Reading the interface between a minibinder and a minor tail protein

The binder in this tutorial covers a surface of its target, a minor tail protein, that is built mostly from beta strands. Two of those strands offer backbone edges for hydrogen bonding, with a mix of hydrophobic, polar and charged side chains around them.

Target sequence: MIVTGMFIAEAAETVNKKIYVRGGILDTWGVHPSTMTGQFELVMLLQASVADDGRDWNLRTEVVGPDGEVLSSTDETISSLVGDGENRGVHRTMTVKFPAPGRYVFIATVDGTTAAVPLTVHIDPSVSP

Starting minibinder, 63 residues: ELAGLMVPSDVPNPKDMEIVIDRRTDNGDGTVTYDLTIYYKDLDGNPRELTQRLTLKAEFALQ

The predicted pose of the binder on its target:
């Protein structure tokens, strides 16, 4: 299992084994100053091989702040179904408290392959808290 | 309440999803680790579980 790409979107859902995305691909996110919290979708593109059939794989996601520090790290164990296709996707809701405005980097790692996307966070008093 | 949490976004009924903190560990280095179980129903209505380990800076985890 390898990750071949990642992007950030406002919403994602799976319907009949197809991913539907609304409000992608994003570079920026506005947060209310009282909460400094964003909620959005990570959409990860994956490629499987025959060797992945019936195996578990690890998804690691990291949030890196403007100063280069890792703010959070998640490890998730995911099962690969036998006989699934080579092209796959995972989408997850992220809830993130951003300690400051600036450039953040989201990093996904799958079996030693990595995708990274920046997100520029700004204060926007007009968004919901 | 948990910042940085990853939640399955393909859940057909998000109201039925439950996030349980199985363990909270203060690592003593300014980070906190949560062992989580996420209970949800898949598209066919079958109950499912997903486990995660989430490590946060302590100031990030409590805000």
């Amino acid at each position: 299992m390898i990750v071949t790409g990642m992007f950030i979107a406002e919403a994602a859902e799976t319907v009949n084994k197809k991913i539907y995305v609304r409000g992608g691909i994003l570079d920026t996110w506005g947060v209310h100053p009282s909460t400094m919290t964003g909620q959005f979708e990570l959409v990860m593109l994956l490629q499987a091989s025959v060797a992945d059939d019936g195996r578990d794989w690890n998804l690691r996601t990291e949030v890196v702040g403007p100063d280069g520090e890792v703010l959070s790290s998640t490890d998730e164990t995911i099962s690969s179904l036998v006989g699934d296709g080579e092209n796959r996707g995972v989408h997850r809701t992220m809830t993130v408290k951003f300690p400051a405005p600036g450039r953040y980097v989201f990093i996904a790692t799958v079996d030693g392959t990595t995708a990274a996307v920046p997100l520029t966070v700004h204060i926007d008093p007009s968004v919901s808290p | 309440e948990l910042a940085g949490l990853m939640v399955p976004s393909d859940v057909p009924n998000p109201k039925d999803m439950e996030i349980v903190i199985d363990r909270r560990t203060d690592n003593g280095d300014g980070t906190v680790t949560y062992d989580l179980t996420i209970y949800y129903k898949d598209l066919d209505g079958n109950p499912r579980e997903l486990t995660q380990r989430l490590t946060l800076k302590a100031e990030f985890a409590l805000q």

Strand 1 of the binder pairs with the target's backbone at T93 and T95, while strand 4 pairs at L71, S73 and D75. Every structure here is computed, and each verdict on binding is predicted from a modeled interface, not measured. Each round mutates the best design so far, called the parent, and is judged against it.

Q: Binder loop residue F60 rests against the target's L71, K97 and P99. What does F60L do?

A: It is expected to help, and the variant becomes the parent. L60 keeps L71 and K97 but lets go of P99. A smaller hydrophobic side chain may settle more easily here, though the contacts do not explain the gain.

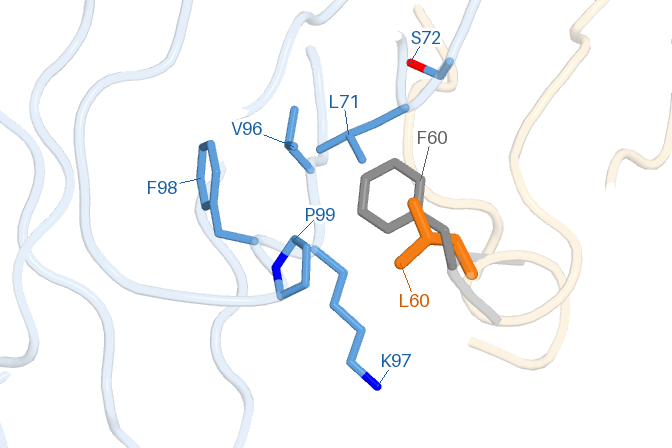
F60L, with the old side chain in gray, the new one in orange and target residues including L71, K97 and P99 in blue. Dashes in these pictures mark polar contacts in a single prediction; some don't hold up in repeat predictions, and the text doesn't count them.

Q: M6, in binder strand 1, lies among the target's T61, T74, R92 and M94. How does M6P fare?

A: It is expected to hurt badly and is discarded. The binder can no longer be placed reliably. Proline lacks a backbone NH and methionine's reach, so it probably disturbs both the strand and its packing.

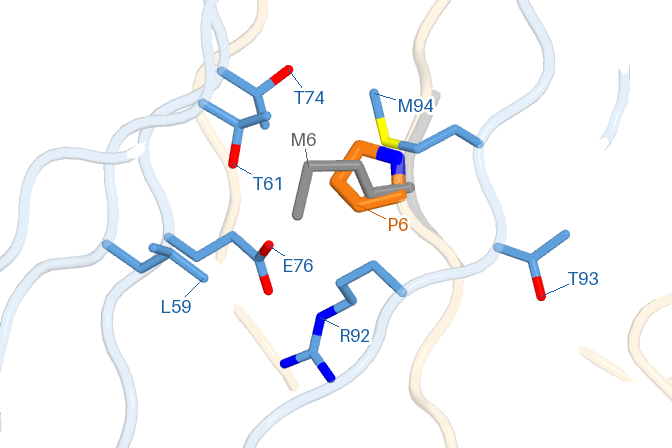
M6P near target T61, T74, R92 and M94.

Q: The binder's G4 and T55 make backbone hydrogen bonds with target T95 and S73, respectively. What follows from G4F with T55H?

A: The pair is expected to help, and both are carried forward. F4 nestles against target V63, L71, S72 and V96, and H55 keeps the S73 bond. Elsewhere, binder K57 stops packing against target L71, and binder L60 leaves target K97. Covering a largely hydrophobic patch that glycine cannot reach is a plausible benefit, but neither mutation is tested alone.

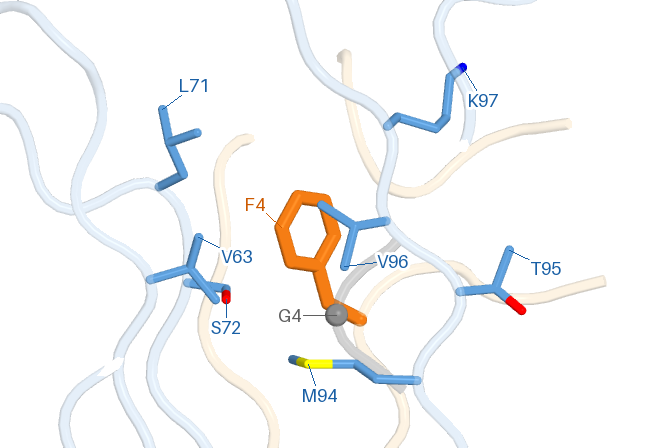
G4F among target V63, L71, S72 and V96.

Q: Binder L60 now touches the target at L71. What happens with the reversal, L60F?

A: Little change is expected, so L60 stays. The ring contacts target L71 and P99. Leucine's earlier advantage seems to depend on the rest of the design, and here either hydrophobic residue serves.

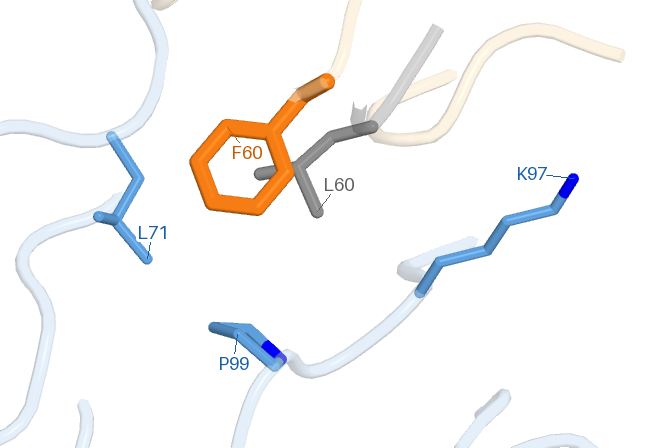
L60F beside target L71, K97 and P99.

Q: P8, in binder strand 1, grazes target R92, and binder loop residue L43 leans on target T14. What about P8D with L43Y?

A: Together they are expected to hurt greatly, and neither is kept. D8 only brushes target R92 and T93, and Y43 finds no lasting contact. Binder S9 gains contacts with target H91 and T93, but binder Q52 loses a hydrogen bond to target E76. Losing proline's rigidity or leucine's packing could be responsible.

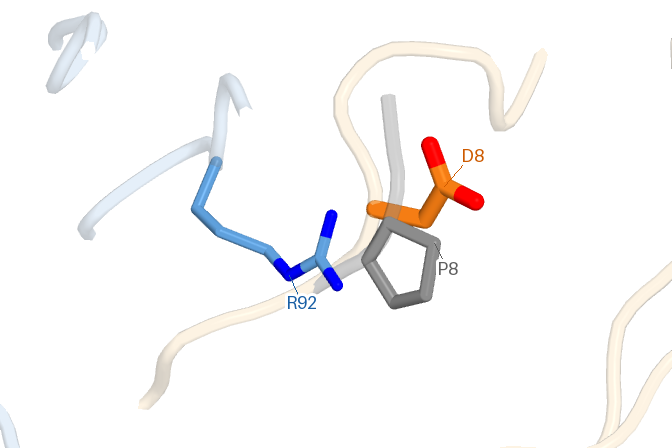
P8D next to target R92.

Q: Q52, in binder strand 4, touches target T74 and hydrogen-bonds to E76. What comes of Q52E?

A: This is expected to hurt severely, and Q52 remains. E52 lies against target T74 and E76, bringing negative charges together. Repulsion in place of a hydrogen bond is the likely cause, since the side chain's shape hardly changes. Farther off, binder Q63 gains a hydrogen bond to target K97, and binder L60 loses target L71.

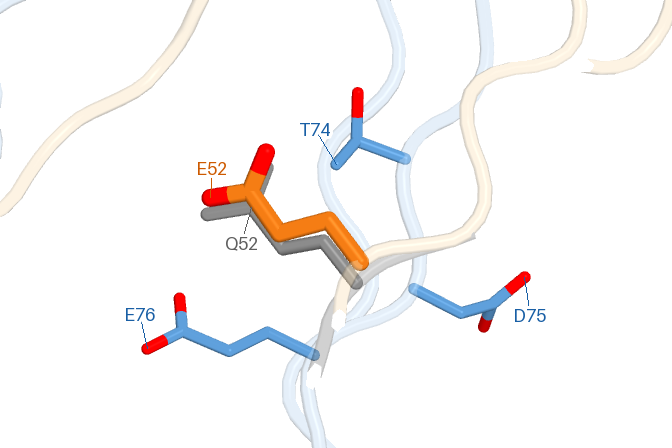
Q52E alongside target T74, D75 and E76.

Q: Binder M6 sits against target T61, R92 and M94, while binder V7 pairs with the backbone of target T93. How do M6Y and V7K do together?

A: They are expected to hurt a great deal and are dropped. Y6 keeps methionine's contacts, adds target T74 and hydrogen-bonds to T61, and K7 holds the backbone bond. The binder shifts, however, perhaps to accommodate the bulky ring or the new charge.

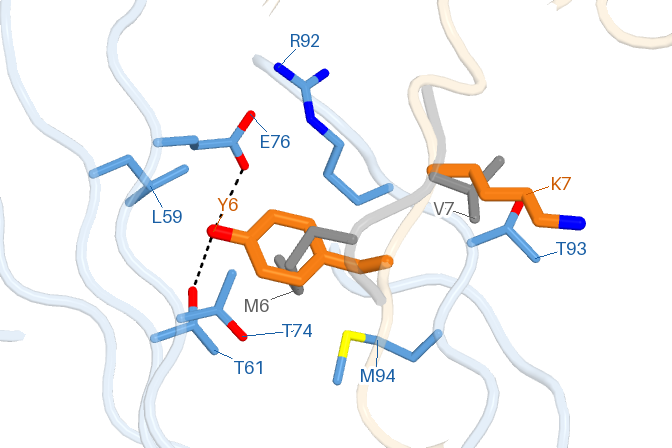
M6Y and V7K with target T61, T74, R92, T93 and M94.

Q: L56, in binder strand 4, rests on target S72. What is the effect of L56S?

A: Serine is expected to hurt, so leucine stays. S56 forms a hydrogen bond to target S72, but such a bond competes with water and probably does not repay the lost packing.

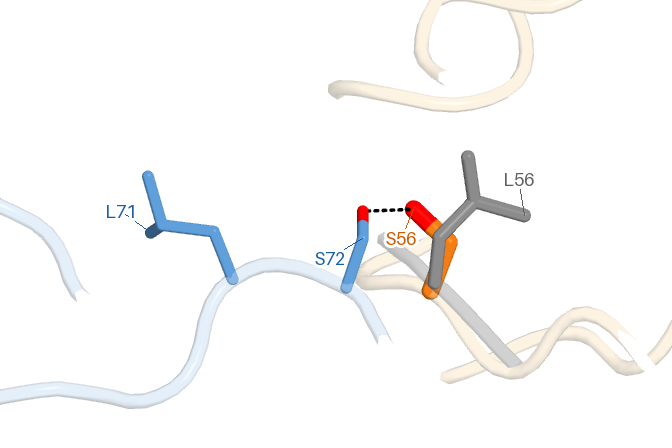
L56S by target L71 and S72.

Q: Binder loop residue A3 skims target T95 and K97, and binder M6 meets target T61, R92 and M94. What do A3I and M6L bring?

A: The combination is expected to hurt, leaving the parent unchanged. I3 presses against target K97, L6 keeps methionine's partners and adds T74, and binder S9 gains hydrogen bonds to target T93. These added contacts leave the decline unexplained.

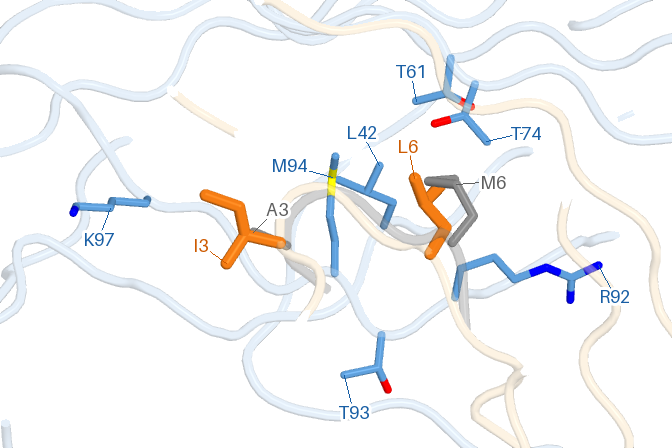
M6L and A3I with target T61, T74, R92, M94 and K97.

Q: Binder P8 lightly touches target R92, and binder L43 contacts target T14. How does P8Y with L43Y turn out?

A: It is expected to hurt sharply and is set aside. No trustworthy placement of the binder emerges. As in the earlier round at these positions, proline is lost while L43Y comes in, so the blame cannot be divided.

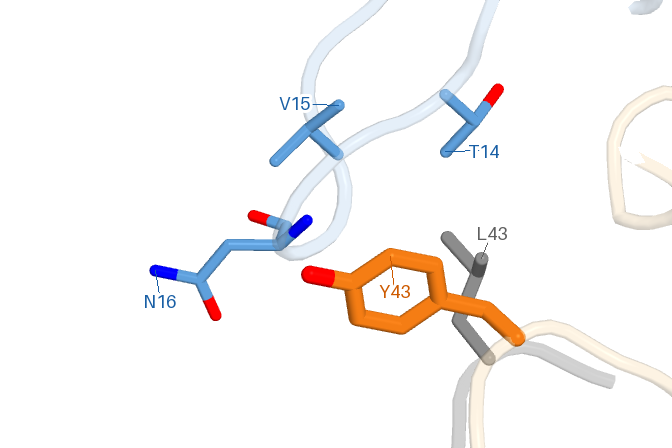
L43Y near target T14, V15 and N16.

Q: Binder Q52 engages target T74 and E76, whereas binder loop residue E59 has no stable partner on the target. What results from Q52V with E59A?

A: These mutations are expected to hurt, and neither is retained. V52 makes only glancing contact with target T74, D75 and E76, and A59 stays unengaged. Losing the E76 hydrogen bond is a likely cost, consistent with Q52E, though E59A may contribute.

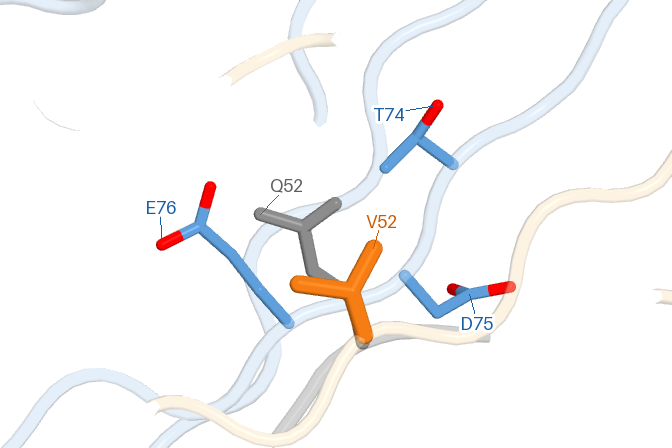
Q52V beside target T74, D75 and E76.

Q: R53, in binder strand 4, pairs backbone to backbone with target D75. What does R53H change?

A: It is expected neither to help nor to hurt, and R53 stays. H53 makes the same bond, presumably because that bond needs no side-chain atoms.

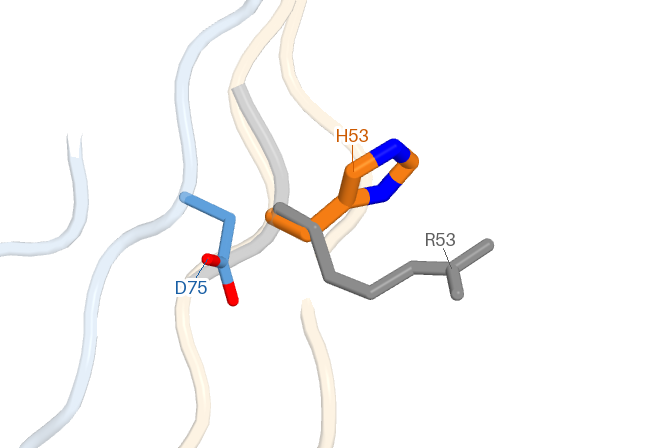
R53H next to target D75.

Q: Binder loop residue S9 hydrogen-bonds to target E41 and to both the side chain and backbone of H91. How does S9I fare?

A: Isoleucine is expected to hurt heavily and is not kept. The binder's position becomes uncertain. The likely reason is that a bulky side chain with no hydroxyl cannot satisfy this polar site.

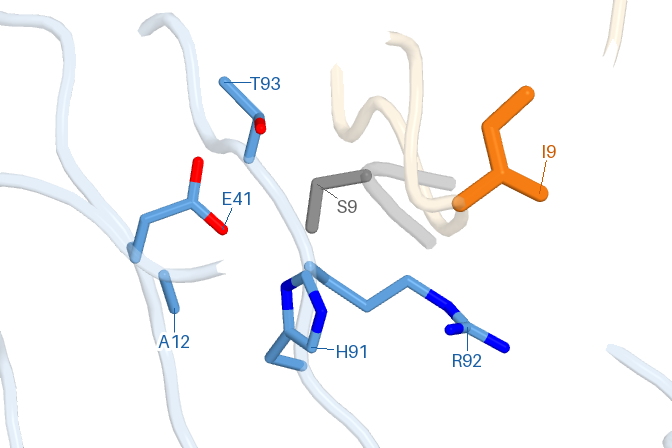
S9I among target E41, H91, R92 and T93.

Q: L50, in binder strand 4, lies against target E76. What happens with L50R?

A: It is expected to hurt considerably, so L50 remains. Despite the opposite charges, R50 forms no salt bridge with target E76 or any other steady contact, and binder Q52 loses its bond to E76. Leucine may help hold that glutamate in position.

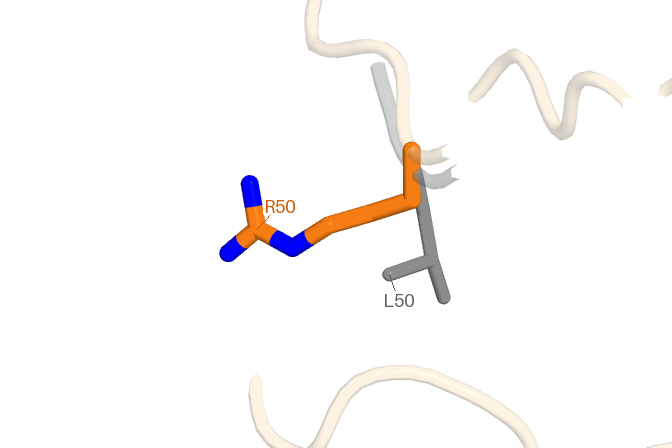
L50R, with the old binder laid onto the new pose and no target residue near enough to draw.

Q: R48, also in binder strand 4, has no persistent contact with the target. What about R48Y?

A: Essentially no difference is expected, and the parent stands. Y48 is just as unengaged, which probably explains the tolerance. Binder S9 picks up contacts with target H91 and T93 without evident benefit.

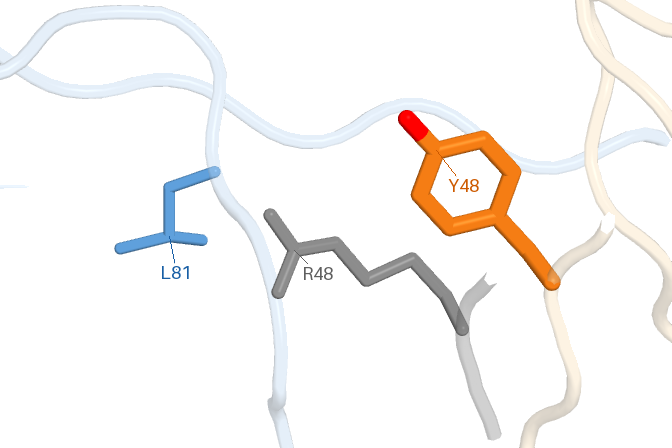
R48Y with target L81.

Q: Binder A3 brushes target T95 and K97, and T51 in binder strand 4 skims target D75, E76 and T77. What follows from A3S with T51E?

A: The two are expected to help, and both enter the parent. S3 hydrogen-bonds to the backbone of target K97, while E51 keeps threonine's faint contacts. The new bond is a plausible reason, although this round cannot separate the mutations.

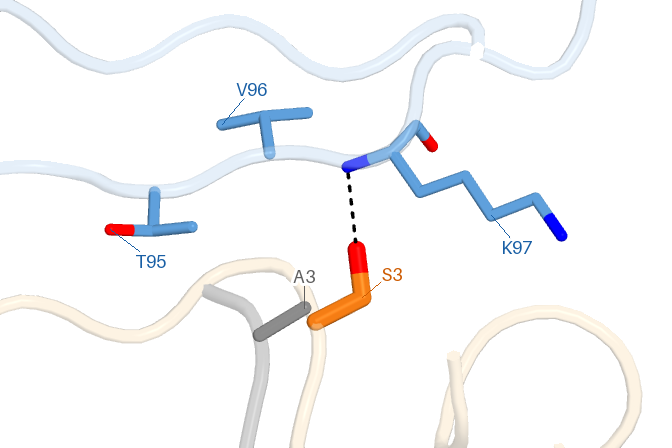
A3S beside target T95, V96 and K97.

Q: Binder S9 bonds to target E41 and H91 and now touches R92, while binder R53 pairs with target D75. How do S9T and R53Y do?

A: They are expected to hurt and are left behind. T9 preserves the hydrogen bonds but presses on target E41 instead of R92, and Y53 keeps the backbone pairing. Threonine's extra methyl group may crowd the site, though tyrosine could also carry a cost.

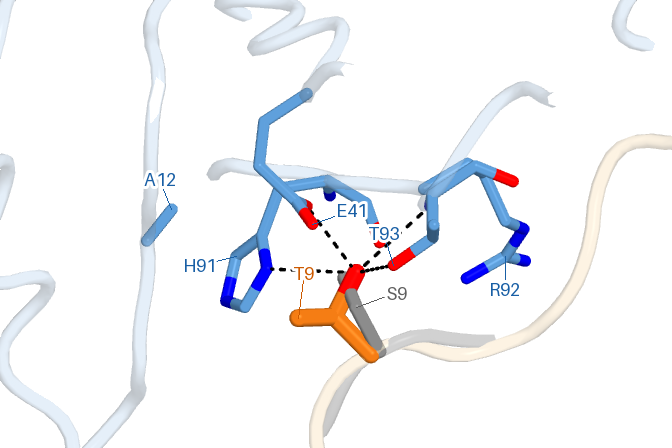
S9T near target E41, H91 and R92.

Q: L5, in binder strand 1, pairs with the backbone of target T95, and the binder's terminal Q63 rests on target K97. What comes of L5Y with Q63R?

A: This pair is expected to hurt, and the parent is retained. Y5 keeps the pairing and adds packing against T95, but R63 only grazes target T37 and K97. Binder F4 loses a backbone bond to target T95, binder K57 gains one to target L71, and binder S3 now bonds to target K97 through its backbone instead of its hydroxyl. Repulsion between R63 and K97, or altered pairing along strand 1, may be the cause.

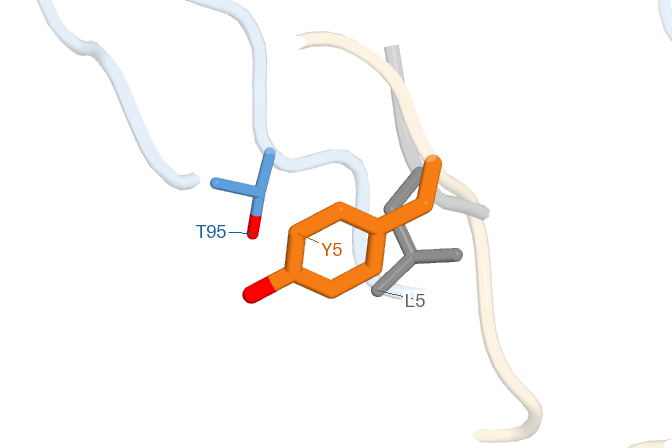
L5Y next to target T95.

Q: The binder's L5 and H55 make backbone bonds with target T95 and S73, respectively. What is the effect of L5Q with H55L?

A: They are expected to hurt drastically, and neither is adopted. The binder finds no dependable pose, so there are no contacts to explain the result. These side chains may support the strands that do the pairing.

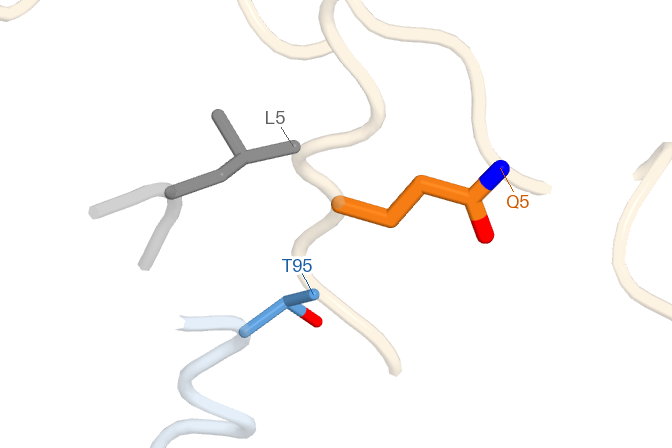
L5Q by target T95, with the variant laid onto the earlier design's pose.

The best design overall carries A3S, G4F, T51E, T55H and F60L. It is predicted to bind far better than the starting design, and its interface is modeled with confidence.

Final sequence: ELSFLMVPSDVPNPKDMEIVIDRRTDNGDGTVTYDLTIYYKDLDGNPRELEQRLHLKAELALQ

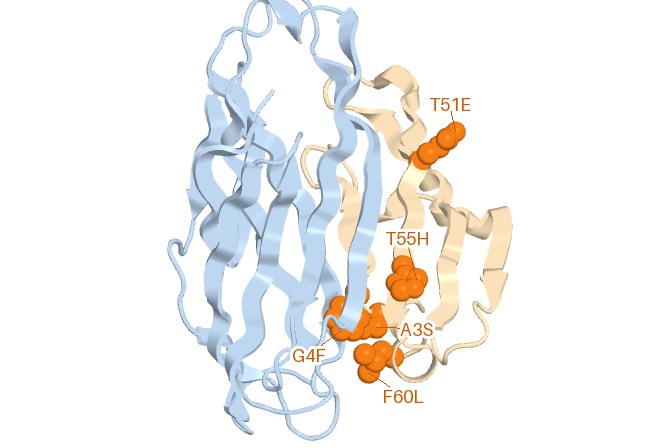
The whole final complex, with the target in pale blue, the binder in pale orange and the side chains that differ from the start as orange spheres.

The predictions favor a binder that pairs with both target strands, with binder positions 4, 5 and 7 along target T95 and T93, and positions 53 and 55 along D75 and S73. The favored hydrophobic side chains are M6 against target T61 and R92, L50 against E76, L56 against S72, and leucine or phenylalanine at 60 near L71. Binder F4 over the target's V63, L71 and V96 patch is favored together with H55, as is binder S3 at the backbone of target K97 together with E51.

The polar sites appear selective: the predictions prefer a small hydroxyl at binder position 9 for target E41 and H91, and a neutral amide at 52 for target E76. They argue against proline at binder position 6, a bulky hydrophobic residue at 9, arginine at 50, negative charge at 52, serine at 56, and replacing P8 and L43 together. On this surface, preserving the strand pairing and the chemical fit seems to matter more than simply adding contacts.